# Designing a minibinder for a Caulobacteraceae protein E-like domain

How can a small protein hold on to a surface that mixes aromatic rings, acidic side chains and exposed backbone? Rings offer nonpolar area to bury, but any polar group covered along with them gives up its water and needs a new partner. This is the problem posed by our target, a surface-adhesin protein E-like domain-containing protein from Caulobacteraceae.

Target sequence: MVAALVGGDAVAADGPRLRPTQLGAFAMFTDLDSIERTGATAKFRVLQVTETGFTAGGVAYVGGWRWFEVDCTARTARGLGFASVRADGVEGPVTGGGGEVAKIAPGGIEDEAARVVCDDAAPLGAPDIDGVDAAVAAGRRWIPTGETD

Starting minibinder, 64 residues: MKITKQVIVIELKKDGNGYFKKTIWAEYYYDDGTKEDEILSVSKVKATHPQQKDSKKSFEPPLD

Predicted structure:
């Protein structure tokens, strides 16, 4: 960000402000700076963070972005797409758009995110985090890994 | 046969006090409409946060 403004005021940090919404198989963060509200409808994205060492097809990923559209009144959602984020920070193409509108199922990814964008739900067990790299690091500390001790 | 979609799935299920059973598997989709699953690992892991609960989420890497 070009911060030409006088210091001392709260300015957006470089990268998005990310709210933890799940600490489990992956760490999930709703991008608070992505939220575009039109009436009852909200469009936004969620960062999905992978565990340390996660690979698929020989490629290392730190996560991916998931885009959603929700109707906060009807409590419906649809997926708008997914893009991978490689370990070097390179984002893959957006795929998987055109999902059908469906009622939001309790406890699913859409429900967790809708509570944030529709109901301003508090961060789950951790504060908001500024920037993708910091969220990847924090998320990787939370994801349970294959320790048997 | 040619893979048209790959999905990595990770499931955590409570497995005793403070632990989860963690299962990781791949789902492979082929151009002839068939699908195959492959278990990649099964392990017992310690919970890292008191708010952690059962979860099942997937990740769809891009194809080459």
């Amino acid at each position: 960000m070009v911060a030409a403004l006088v210091g001392g005021d709260a300015v957006a940090a470089d990268g998005p402000r990310l709210r933890p919404t799940q600490l489990g198989a992956f760490a999930m963060f709703t991008d608070l700076d992505s939220i575009e509200r039109t009436g009852a409808t909200a469009k936004f994205r969620v960062l999905q963070v992978t565990e340390t060492g996660f690979t698929a097809g020989g490629v290392a990923y730190v996560g991916g972005w998931r885009w959603f559209e929700v109707d906060c009144t009807a409590r419906t959602a649809r997926g708008l797409g997914f893009a991978s984020v490689r370990a070097d920070g390179v984002e893959g193409p957006v795929t998987g758009g055109g999902g059908e509108v469906a009622k939001i199922a309790p406890g699913g990814i859409e429900d967790e995110a809708a509570r944030v964008v529709c109901d301003d739900a508090a961060p789950l067990g951790a504060p908001d985090i500024d920037g993708v790299d910091a969220a990847v690091a924090a998320g990787r500390r939370w994801i349970p890994t294959g320790e048997t001790d | 046969m040619k893979i048209t979609k790959q999905v990595i799935v990770i499931e955590l299920k409570k497995d005793g006090n403070g632990y989860f059973k963690k299962t990781i598997w791949a789902e492979y989709y082929y151009d002839d409409g068939t699908k195959e699953d492959e278990i990649l690992s099964v392990s017992k892991v310690k919970a890292t946060h008191p708010q952690q609960k059962d979860s099942k989420k997937s990740f769809e890497p891009p194809l080459d």

All structures and outcomes here come from a structural model, so they are plausible predictions that no experiment has checked. Each trial makes a substitution in the binder and is compared with the baseline, the best design up to that point.

## Trial 1: T48K

What happens when loop threonine 48 becomes lysine?

Prediction: The substitution is neutral, and the baseline stands. Binder T48 lies against target W142 and hydrogen-bonds to its backbone. Lysine still touches W142, adds contact with target P144 and bonds to target T145 instead. One polar contact seems simply to replace another.

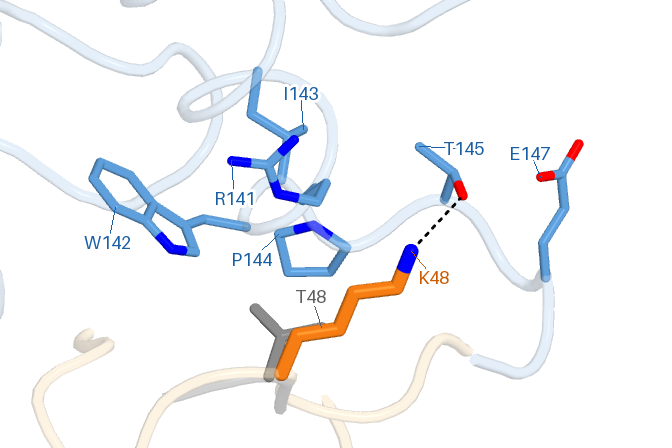
T48K near target W142, P144 and T145, with the old side chain gray, the new one orange and target residues blue. Dashes in these pictures mark polar contacts in a single prediction; only those that persist from model to model count as bonds in the text.

## Trial 2: H49N

How does asparagine compare with histidine at loop position 49?

Prediction: It performs about equally in silico and is not kept. Binder H49 touches target L23 and G125 and hydrogen-bonds to the G125 backbone. Asparagine retains only L23, suggesting that the G125 contacts contribute little.

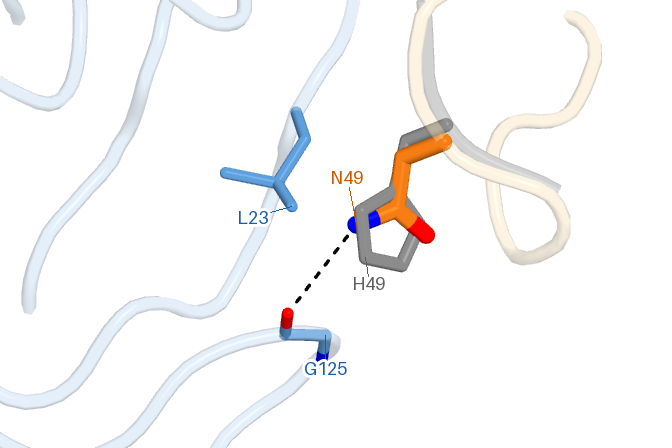
H49N with target L23 and G125.

## Trial 3: F59K

What does lysine do in place of phenylalanine 59, on the fourth strand?

Prediction: It greatly destabilizes the modelled complex. Binder F59 nestles among target F26, T50, F54, Y61, G63 and F82, whereas the lysine variant has no reliable bound position. This largely aromatic pocket probably cannot compensate a charge for leaving water.

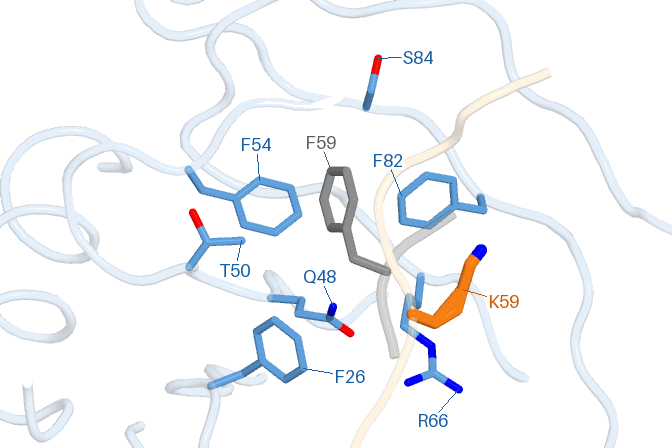
F59K among target F26, T50, F54 and F82.

## Trial 4: K22Q

Suppose lysine 22, on the second strand, becomes glutamine. What follows?

Prediction: The modelled interaction gets much weaker. Binder K22 forms a salt bridge with target E51 and a hydrogen bond to the target P144 backbone. With glutamine, the model cannot place the binder confidently. An amide can donate hydrogen bonds, but it lacks the positive charge that likely matters here.

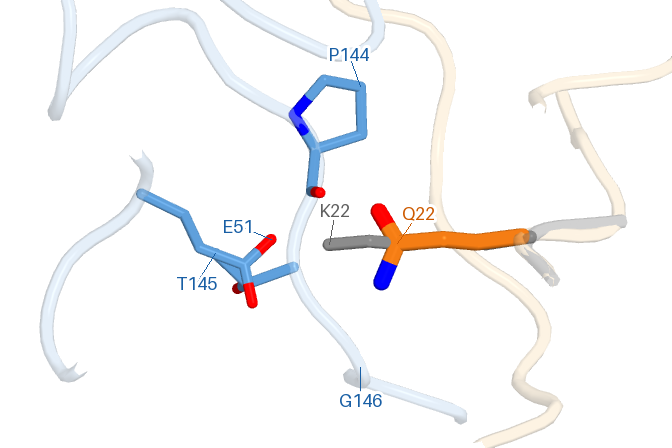
K22Q laid onto the earlier design's pose, beside target E51 and P144.

## Trial 5: V45I

What comes of exchanging valine for isoleucine on the third strand?

Prediction: The variant is expected to bind more weakly. Both side chains rest on target P144 and G146, so the extra carbon finds no new partner. Binder T48 also stops packing against target W142, perhaps because the added bulk shifts the nearby loop.

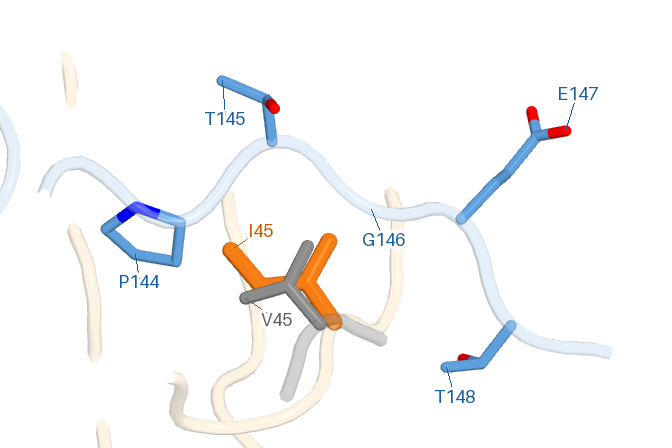
V45I against target P144 and G146.

## Trial 6: I10Y

How does tyrosine fare at position 10, on the first strand?

Prediction: It underperforms in silico. Binder I10 contacts target A25 and F26. Tyrosine gives up A25, keeps F26, reaches target F54 and E51, and hydrogen-bonds to the latter. Binder K53 also gains a salt bridge to target E112. These additions do not explain the decline, though isoleucine's compact shape may suit the spot better.

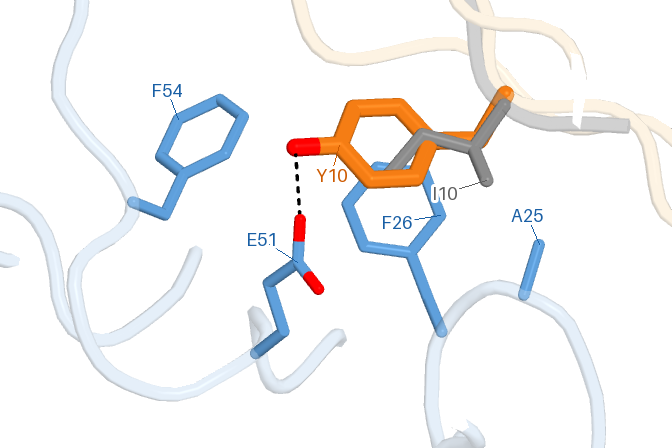
I10Y with target A25, F26, E51 and F54.

## Trial 7: F59L

What if position 59 carries leucine?

Prediction: The modelled interaction weakens. Leucine keeps target F26, F54 and F82 and picks up target Q48, but loses T50, Y61 and G63. Binder K57 gains contacts with target M28 and G107, while binder V45 leaves target G146. Being hydrophobic is apparently insufficient without the ring's reach.

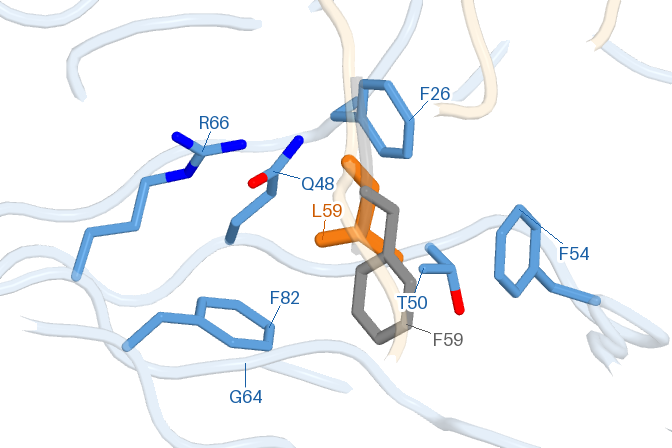
F59L with target F26, Q48, F54 and F82.

## Trial 8: F59S

And what does serine do there?

Prediction: It is strongly deleterious, and the model settles on no convincing complex. Small, polar serine would leave empty most of the space that phenylalanine fills between the target's rings.

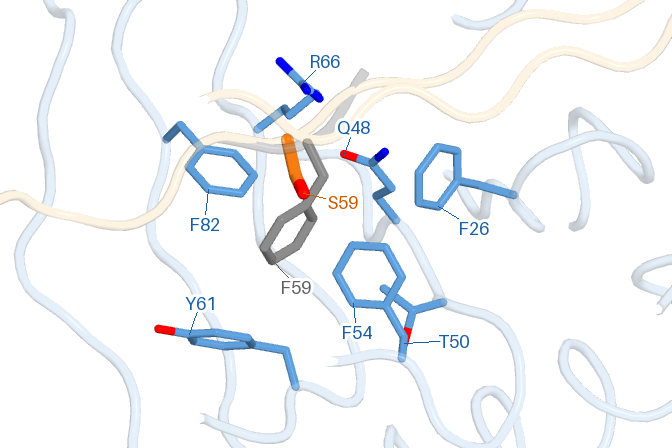
F59S laid onto the earlier design's pose, among target F26, F54, Y61 and F82.

## Trial 9: I10L

How does isoleucine's isomer, leucine, behave at position 10?

Prediction: Computed binding is weaker. Leucine touches the same target residues, A25 and F26, so the contacts offer no explanation. Isoleucine branches at its beta carbon, which favors strands, and both leucine and tyrosine lack that feature.

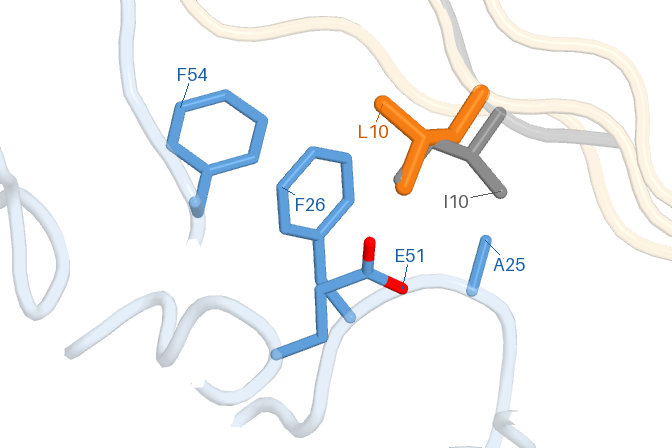
I10L beside target A25 and F26.

## Trial 10: Q51N

What is the effect of shortening loop glutamine 51 to asparagine?

Prediction: The modelled interaction is essentially unchanged, so the baseline stays. Binder Q51 only grazes target L124 and G125, and asparagine makes no lasting contact. Binder T48 and S55 gain packing on target P144 and G24, respectively, without evident benefit. Position 51 appears peripheral.

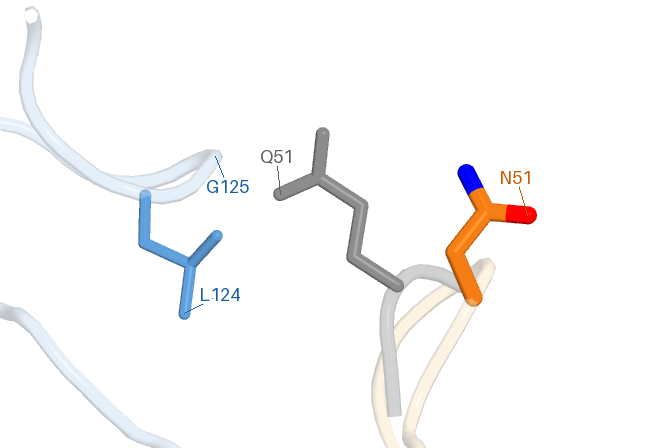
Q51N near target L124 and G125.

## Trial 11: K22N

What does asparagine do at position 22?

Prediction: The variant is expected to bind far more weakly, and its placement on the target is uncertain. Like glutamine, asparagine cannot reproduce lysine's salt bridge to target E51. Together, the two amides suggest that polarity alone is inadequate.

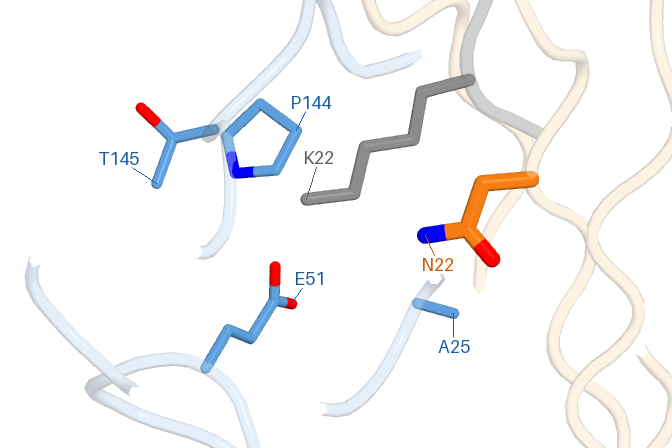
K22N beside target E51 and P144.

## Trial 12: K57H

What happens when lysine 57, on the fourth strand, becomes histidine?

Prediction: The substitution stabilizes the modelled complex and enters the baseline. Binder K57 lies along target F26 and I109 and forms a salt bridge with E112. Histidine instead settles against target G24, A25, F26 and M28, hydrogen-bonding to target Q22 and the F26 backbone.

Binder H49 gains target W142, and binder Q52 gains packing and a hydrogen bond at target G24. Binder L12 and K22 lose contact with target P144, and binder T48 stops packing on W142. A compact ring that both packs and bonds seems worth more here than the salt bridge.

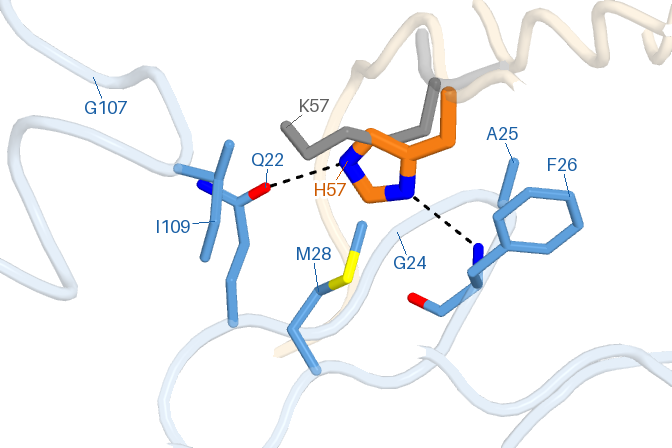
K57H with target Q22, G24, A25, F26 and M28.

## Trial 13: F59I

In this baseline, how does isoleucine serve at position 59?

Prediction: It is deleterious. Binder F59 now touches target F26, F54, Y61, G63, F82 and S84, and isoleucine keeps all but S84. Binder P61 gains target Y61, while binder P62 loses target P93. As with leucine, a branched chain probably fills the pocket less well than a flat ring.

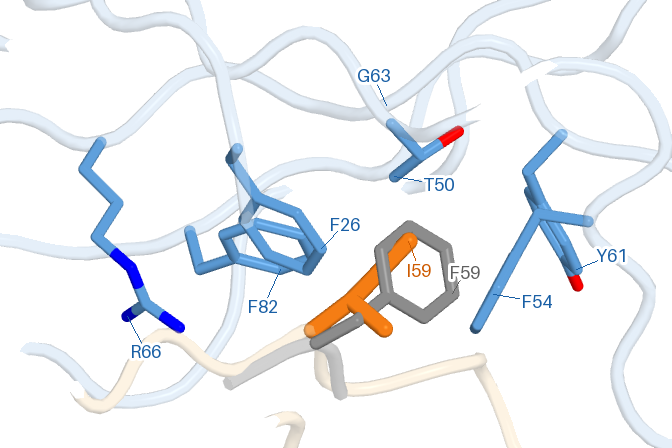
F59I among target F26, F54, Y61 and F82.

## Trial 14: F59Y

What does adding a hydroxyl to phenylalanine 59 do?

Prediction: The variant underperforms the baseline in silico. Tyrosine trades target S84 for T50 and hydrogen-bonds to the target G63 backbone. Binder L12 and K22 regain target P144, and binder Y19 reaches target T148. However, binder I10, H49 and Q52 lose contacts with target F54, W142 and G24, respectively. Accommodating the hydroxyl may shift the whole binder.

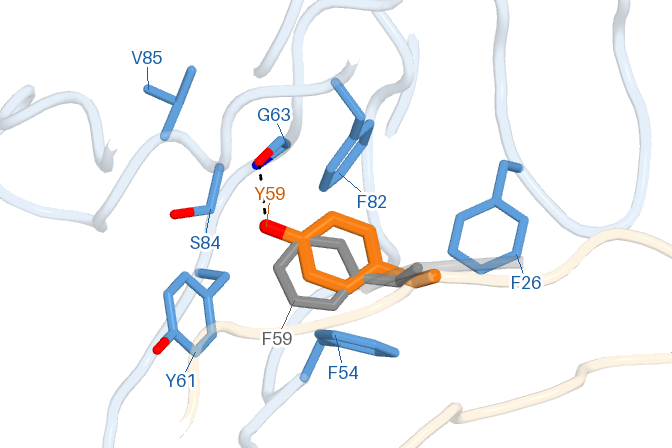
F59Y with target F26, F54, G63, F82 and S84.

## Trial 15: H57Y

How does tyrosine compare with histidine at position 57?

Prediction: The modelled interaction becomes far weaker. Tyrosine still bonds to target Q22 and reaches I109, but loses G24, A25 and the bond to the F26 backbone. Some contacts with target P144 and W142 return, yet binder Q52 leaves target G24 and binder K53 loses its backbone pairing with target L23. The larger ring may pry this stretch apart.

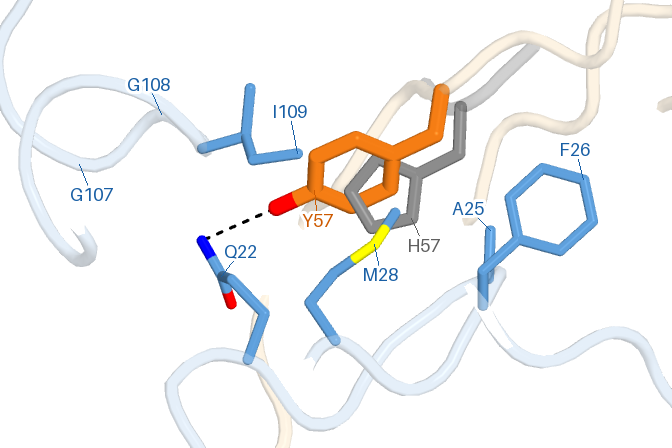
H57Y with target Q22, A25, F26, M28 and I109.

## Trial 16: S58R

What results from arginine at position 58, on the fourth strand?

Prediction: The effect is neutral, and serine stays. Both residues use their backbone to hydrogen-bond with target Q48 and R66. Arginine loses serine's additional bond to R66, suggesting that the main chain does the important work.

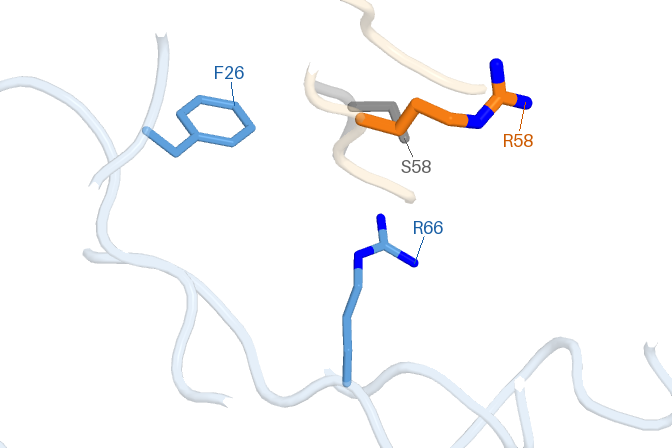
S58R near target F26 and R66.

## Trial 17: K46W

What if lysine 46, on the third strand, becomes tryptophan?

Prediction: The variant is expected to bind more tightly and becomes the baseline. Binder K46 merely brushes target P144. W46 lies against target T148 and forms a backbone-to-backbone hydrogen bond with target G146. Binder Y19 and K44 also gain T148, and binder V45 gains target E147. Any residue could supply that backbone bond, so the broad indole probably helps by holding the target's tail alongside the strand.

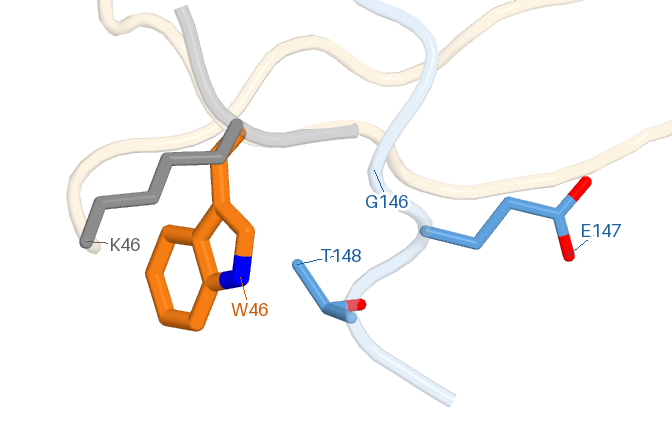
K46W beside target G146, E147 and T148.

## Trial 18: H57F

What does phenylalanine do at position 57?

Prediction: It strongly destabilizes the modelled complex. Phenylalanine preserves histidine's packing and adds target Q22 and I109, but cannot form the hydrogen bonds to Q22 and the F26 backbone. Binder W46 also loses target G146 and T148, although binder L12 regains target P144. Taken with tyrosine, this suggests that histidine's small size and ring nitrogens both matter.

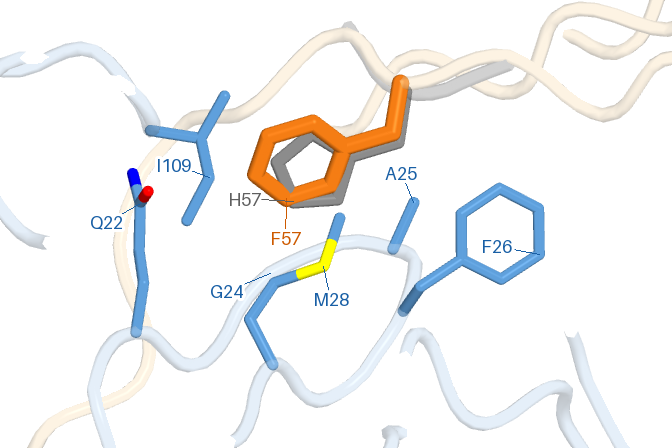
H57F among target Q22, G24, A25, F26, M28 and I109.

## The final design

The best design is K46W+K57H. It far outperforms the starting design in silico, and its interface is modelled with confidence.

Final sequence: MKITKQVIVIELKKDGNGYFKKTIWAEYYYDDGTKEDEILSVSKVWATHPQQKDSKHSFEPPLD

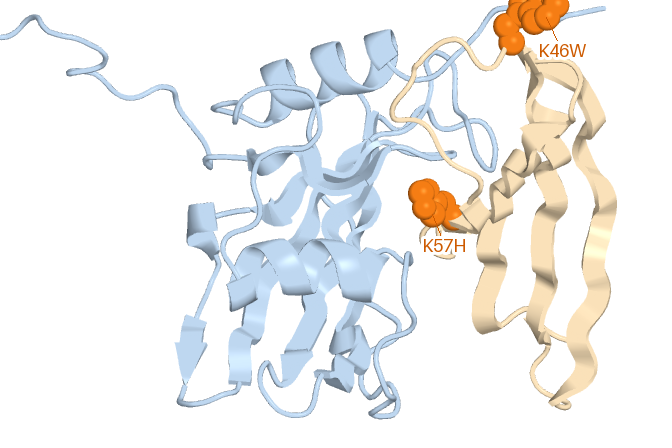
The final complex, with the target pale blue, the binder pale orange and the substituted side chains as orange spheres.

## What does this target want?

The predictions favor phenylalanine at binder position 59, filling the pocket lined by target F26, F54, Y61 and F82. They favor histidine at 57, bonding to target Q22 and the F26 backbone, and lysine at 22, paired with target E51. Tryptophan at 46 suits the target's tail, while isoleucine at 10 and valine at 45 are preferred over the alternatives tried. Binder positions 48, 49, 51 and 58 each tolerate the one substitution tested.

The predictions argue against charged, small, aliphatic or hydroxyl-bearing replacements at 59, neutral amides at 22 and six-membered rings at 57. Extra contacts alone do not ensure tighter modelled binding: a side chain also has to fit its space and leave its neighbors' interactions in good order.